Side-chain replacements in an antibody Fv modelled against a DUF1904 protein

The target was a DUF1904 domain-containing protein from a Pseudobdellovibrionaceae bacterium.

Target sequence, possibly a single domain: MPHLRVRFLTEEKVQHLSEKMIPELASLTQTPADHYTLELISSKLFSAGKPTAGDPFCEVLWFDRGPAMQDQAAELITRHLRAIHPEGDVVVCFLPLGRTAYYENGRHFGS

Starting Fv, numbered sequentially along each chain, with its residues marked VH or VL below and target residues unmarked: VH: EVQLQESGAELVRPGTSVKMSCKAAGYTYTNYSMGWVKQRPGHGLEWIGDIIPYLGVVNYNEKFKGKATLTADTSSSTAYMQLSSLTSEDSALYYCARDDLSTSDAYAYWGQGTLVTVSA VL: DIVMTQSPASLSASVGETVTITCRASENILFFLTWYQQKQGKSPQLLVYNANNLAEGVPSRFSGSGSGTQFSLKINSLQPEDFGSYYCQHLLRVPLTFGTGTKLEIK

Nothing was made or measured; all structures and binding outcomes are computed predictions.

The first variant was VH S33A/L101E with VL L30I. VH Ser33 had no steady contact, VH Leu101 lay against Lys20, and VL Leu30 against Gln72 and Glu75. The predicted consequence was a loss in complex formation. VL Ile30 kept both partners, but VH Glu101 formed no salt bridge to Lys20, so lost nonpolar contact may have contributed.

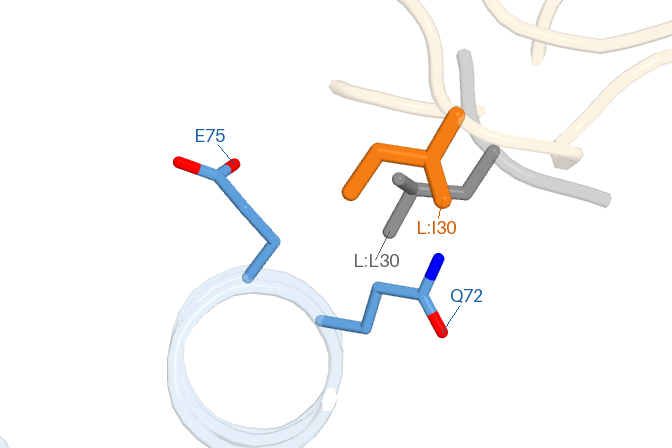
VL L30I beside Gln72 and Glu75, with old side chain gray, new orange and target residues blue. Dashes in these pictures mark polar contacts in a single prediction; the text goes by what most predictions agree on, which may be fewer bonds.

VH D100G with VL F32Y/L92P changed light contacts from VH Asp100 to Lys20 and from VL Leu92 to Glu75 and Arg79, plus VL Phe32's packing on Leu76 and Arg79. The variant was predicted to fall far below the starting design. VL Tyr32 hydrogen-bonded to the Gln72 backbone, while VH Ser104 lost a hydrogen bond to Glu24. No single replacement could be blamed.

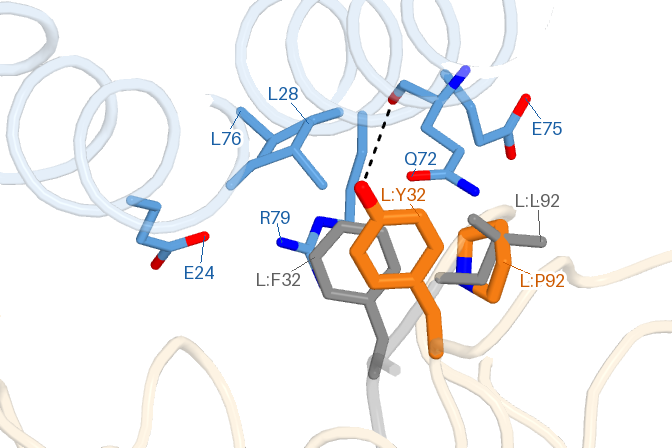
VL F32Y/L92P with Gln72, Glu75, Leu76 and Arg79.

VL L92E alone replaced the leucine grazing Glu75 and Arg79. It likely lost on predicted binding. The new carboxylate lay close to Glu75, suggesting charge repulsion.

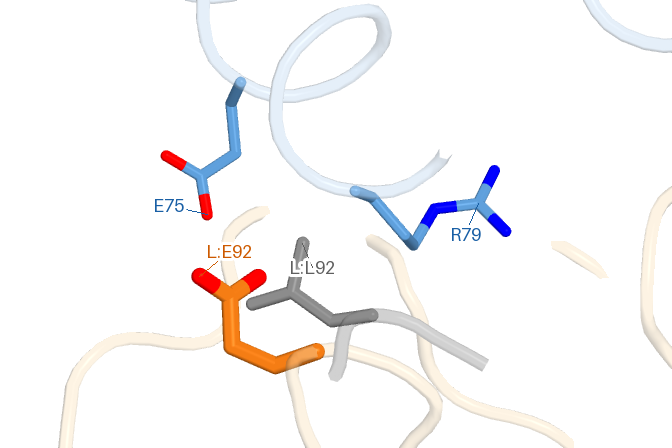
VL L92E with Glu75 and Arg79.

Next came VH Y29D/D105Y with VL F31L. VH Tyr29 brushed Glu19 and Lys20, VH Asp105 formed salt bridges with Lys20 and Arg79 near Glu24, and VL Phe31 touched Leu28. Modelled complex formation was about unchanged. VH Tyr105 hydrogen-bonded to His16 and met His80 and Ala83, perhaps offsetting the lost bridges; the other two positions made no steady contact.

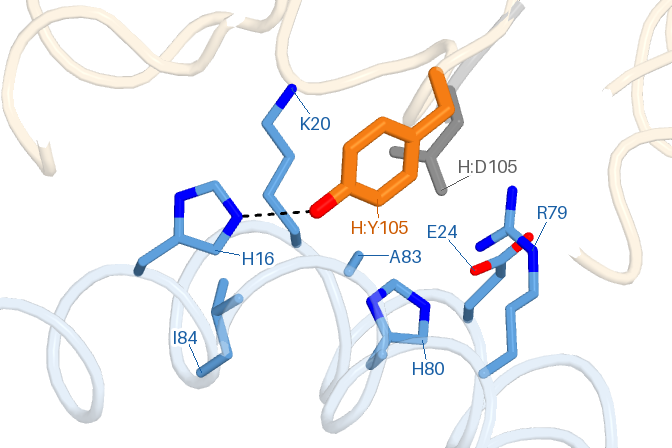
VH D105Y with His16, Lys20, Arg79, His80 and Ala83.

VH N59M replaced an asparagine hydrogen-bonded to the Ala83 backbone. In the model it underperformed the current lead, still the starting design. Methionine rested on Ala83, but packing apparently could not repay the lost polar bond.

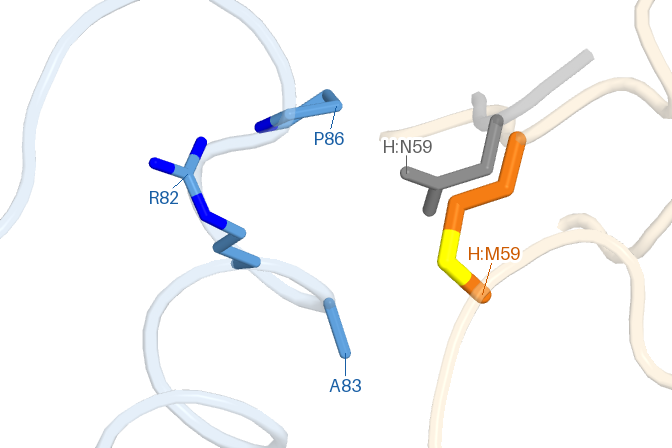
VH N59M with Arg82, Ala83 and Pro86.

VH D105L with VL L30E/F32L replaced the salt-bridging aspartate and the residues packed on Gln72, Glu75, Leu76 and Arg79. Binding was predicted to weaken. VH Leu105 met Lys20, Arg79 and His80, but VL Leu32 made only glancing contact, and VL Glu30 sat against acidic Glu75. Either VL replacement could have been costly.

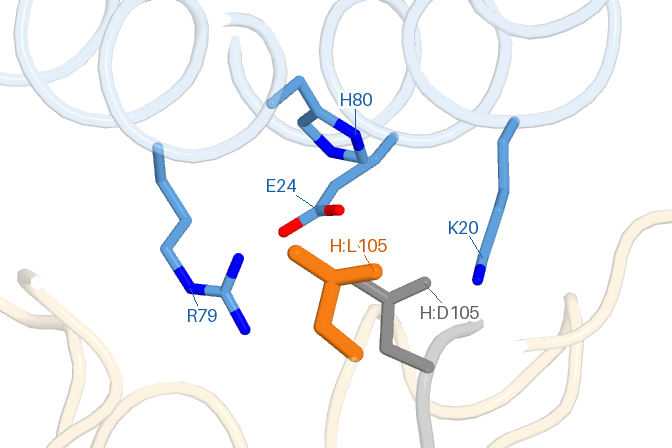
VH D105L with Lys20, Glu24, Arg79 and His80.

VH D105L was then combined with VL F31I/L91P. Besides the aspartate's bridges, this involved VL Phe31 on Leu28 and the VL Leu91 backbone hydrogen bond to Arg79. The prediction was a gain in complex formation, and this became the current lead. VH Leu105 packed against Leu76 and Arg79, VL Ile31 reached Gln72, and VL Pro91 kept the backbone bond. VH Asp50 now paired with Arg79. Removing an acid near Glu24 while Arg79 found another partner may have helped, though no replacement was isolated.

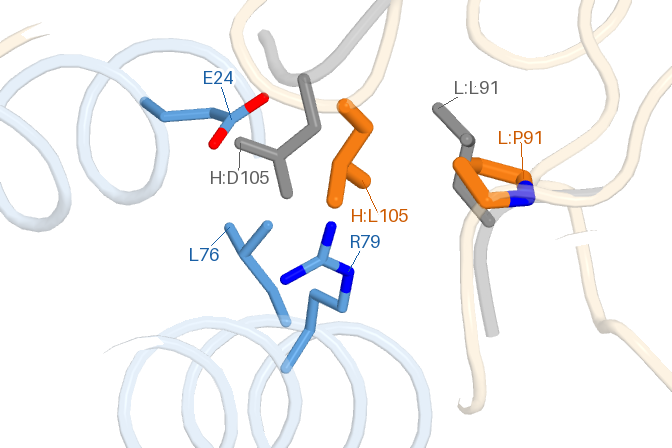
VH D105L and VL L91P with Glu24, Leu76 and Arg79, the old binder superposed on the new pose.

VH S33R enlarged a serine that now skimmed Lys20. Its computed performance was like the current lead's. The arginine approached like-charged Arg79, which lost contact with VH Leu105; a new VH Asp100 backbone bond to Lys20 perhaps compensated.

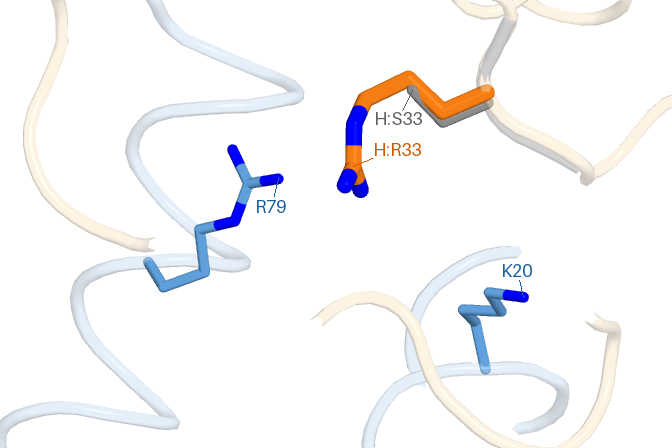
VH S33R with Lys20 and Arg79.

In VH N31H with VL I31F/L92F, the old VH asparagine hydrogen-bonded to His16 and Glu19, the VL isoleucine touched Gln72, and the VL leucine touched Glu75. The variant likely lost heavily on predicted binding. VH His31 kept both bonds. VL Phe31 covered Leu28 and Gln72 while VL Phe32 lost them, suggesting that the added rings crowded it.

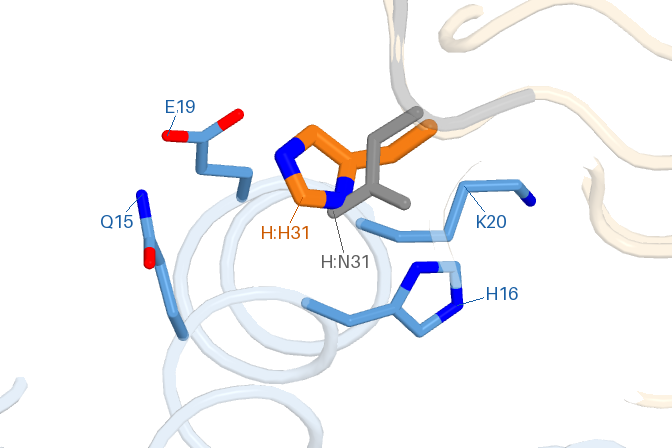
VH N31H with His16 and Glu19.

VH I52A shortened a side chain lying across His16 and Ala83. A loss in complex formation was predicted. Alanine held neither contact, presumably leaving a gap between the two target helices.

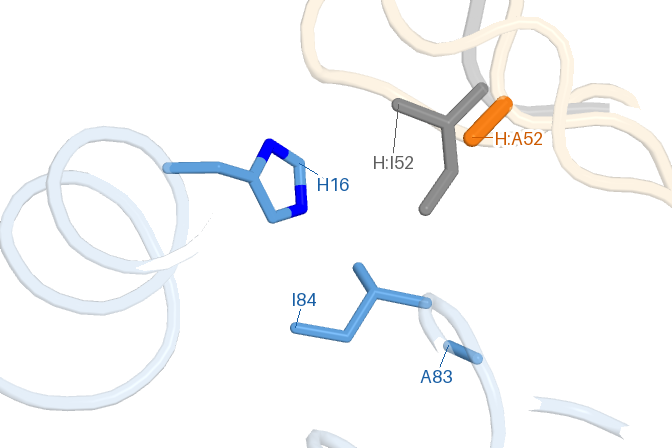
VH I52A with His16, Ala83 and Ile84.

VL F32M replaced the ring now resting on Leu28, Gln72 and Glu75. The modelled variant greatly underperformed the current lead. Methionine settled on Leu76 and Arg79, the VH Asp50 salt bridge vanished, and VL Leu30 and VL Ile31 each lost a contact. The rigid ring probably helped position its neighbours.

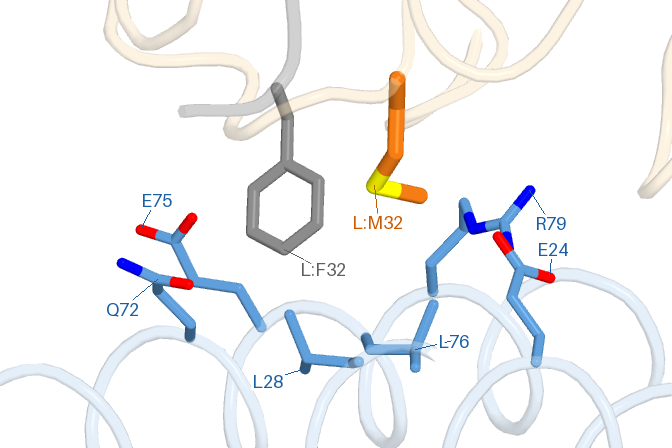
VL F32M with Leu28, Gln72, Glu75, Leu76 and Arg79.

VH V57D/N59L/S104V altered valine's packing on Ile84 and Pro86, asparagine's bond to Ala83, and a serine whose backbone bonded to Glu24. Predicted binding was far poorer. The pose changed, with VH Val104 on Arg79 and His80 and the other two out of steady contact. Aspartate plausibly suited the nonpolar patch badly, though its share was unresolved.

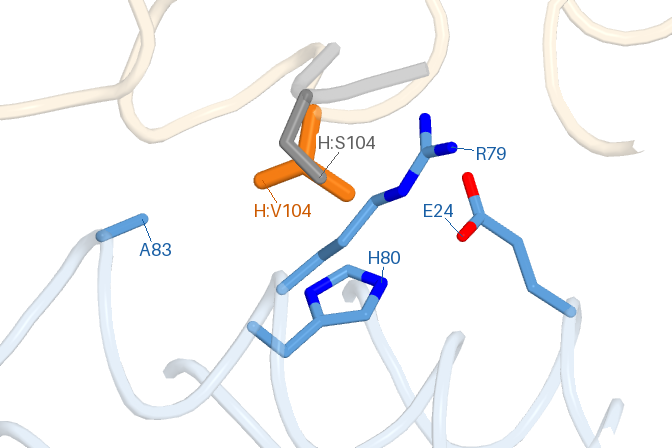
VH S104V with Glu24, Arg79 and His80, the old binder superposed on the new pose.

VH N31H alone replaced the asparagine bonded to His16 and Glu19. It brought a predicted gain in complex formation and became the current lead. Histidine kept the His16 bond and packed on both residues, while VH Tyr54 gained a hydrogen bond to Gln15. The broader polar ring seemed to suit this helix face, implicating the VL replacements in the earlier combination's loss.

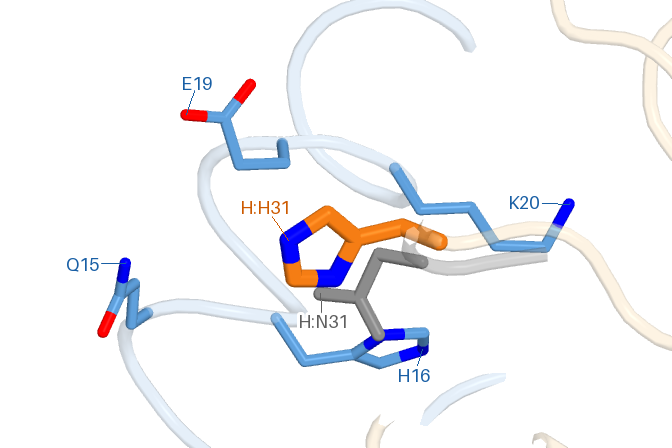
VH N31H with Gln15, His16 and Glu19.

VH Y54T with VL F32S/L96F changed VH Tyr54 on Glu12 and Gln15, VL Phe32 on Leu28, Gln72 and Leu76, and VL Leu96 on Arg79. The variant was computed to perform far below the current lead. No reliable pose emerged, so new contacts could not be read; removing two interface rings was a possible cause.

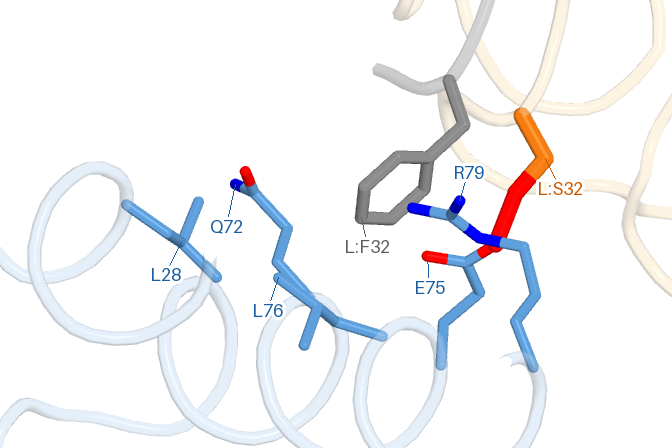
VL F32S with Leu28, Gln72 and Leu76.

VH H31N/Y54K with VL I31F replaced the histidine on His16 and Glu19, the tyrosine on Glu12 and Gln15, and the isoleucine on Gln72. It likely lost on predicted binding. VH Lys54 formed a salt bridge with Glu19 and VL Phe31 reached Leu28, apparently too little to offset giving up both VH rings.

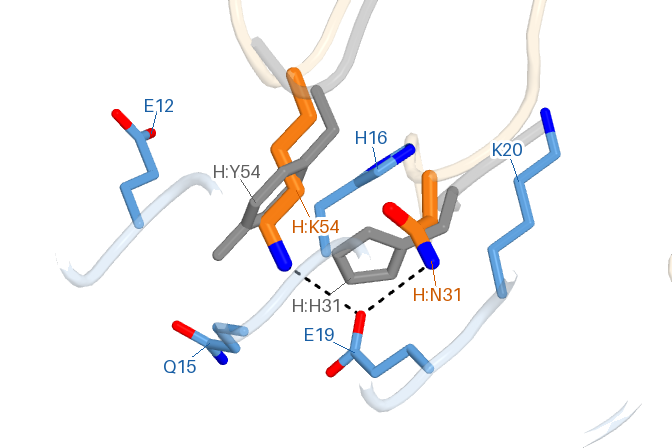
VH H31N/Y54K with Glu12, Gln15, His16 and Glu19.

VL L92F replaced a leucine that touched Glu75 and bonded through its backbone to Arg79. The computed effect on complex formation was a loss. Phenylalanine kept these contacts and spread onto Leu76, which VL Phe32 lost, suggesting that the rings competed for space.

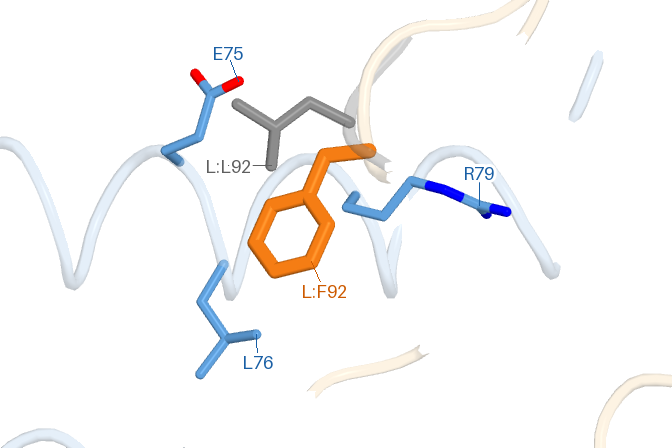
VL L92F with Glu75, Leu76 and Arg79.

VH V58Y enlarged a residue in marginal contact with Pro86. It underperformed the current lead in the prediction. Tyrosine remained peripheral, so local contacts offered no explanation. Elsewhere, hydrogen bonds formed to Glu19, Lys20 and Glu24, while VH His31 left His16 and VH Tyr54 lost its Gln15 bond.

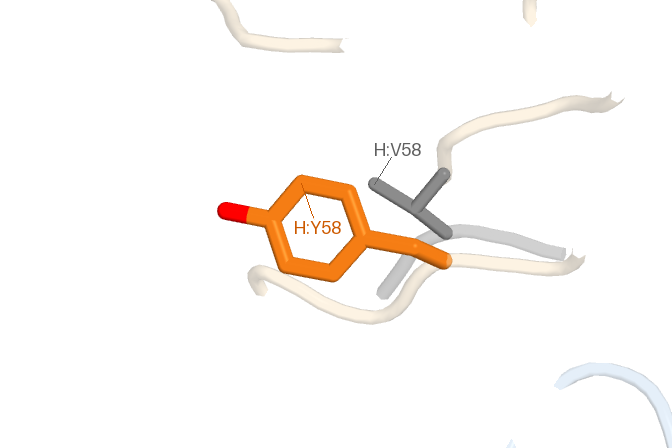
VH V58Y, with no target residue near enough to draw.

VL L30I changed the branching of a leucine against Asp71, Gln72 and Glu75. Binding was expected to decline. Isoleucine kept all three partners, leaving the result largely unexplained, although VH Leu105 lost contact with His80.

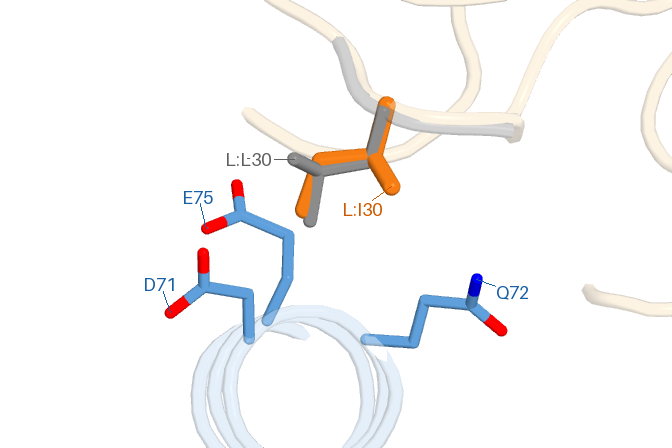
VL L30I with Asp71, Gln72 and Glu75.

The best design carried VH N31H/D105L and VL F31I/L91P. It had a confidently modelled interface and was predicted to bind far better than the start.

Final Fv: VH: EVQLQESGAELVRPGTSVKMSCKAAGYTYTHYSMGWVKQRPGHGLEWIGDIIPYLGVVNYNEKFKGKATLTADTSSSTAYMQLSSLTSEDSALYYCARDDLSTSLAYAYWGQGTLVTVSA VL: DIVMTQSPASLSASVGETVTITCRASENILIFLTWYQQKQGKSPQLLVYNANNLAEGVPSRFSGSGSGTQFSLKINSLQPEDFGSYYCQHPLRVPLTFGTGTKLEIK

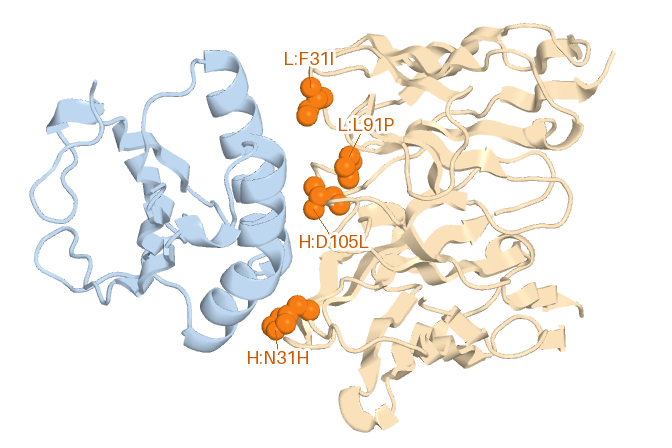
The final complex, target pale blue and binder pale orange, with changed side chains as orange spheres.

The predictions favored a binder that covered adjoining helices with well-fitted side chains. Around His16, they favored a polar ring at VH 31 and isoleucine's bulk at VH 52, alongside VH Tyr54 and VH Leu55. VH Asn59 supplied a hydrogen bond to the Ala83 backbone, and VH Val57 a nonpolar cover for Ile84 and Pro86. Lys20 was held by VH Asp99 and VH Leu101.

Arg79 was a hub, receiving a salt bridge from VH Asp50, backbone bonds from VL Pro91 and VL Leu92, and packing from VL Leu96 and VH Leu105, the last favored only in combination with the VL replacements. Nearby, the models preferred phenylalanine at VL 32, over Leu28, Gln72 and Leu76, and leucines at VL 30 and VL 92, with VL Arg93 pairing with Glu75. They disfavored acids beside Glu75, extra rings crowding VL Phe32, and exchanging the Ala83 hydrogen bond for packing alone.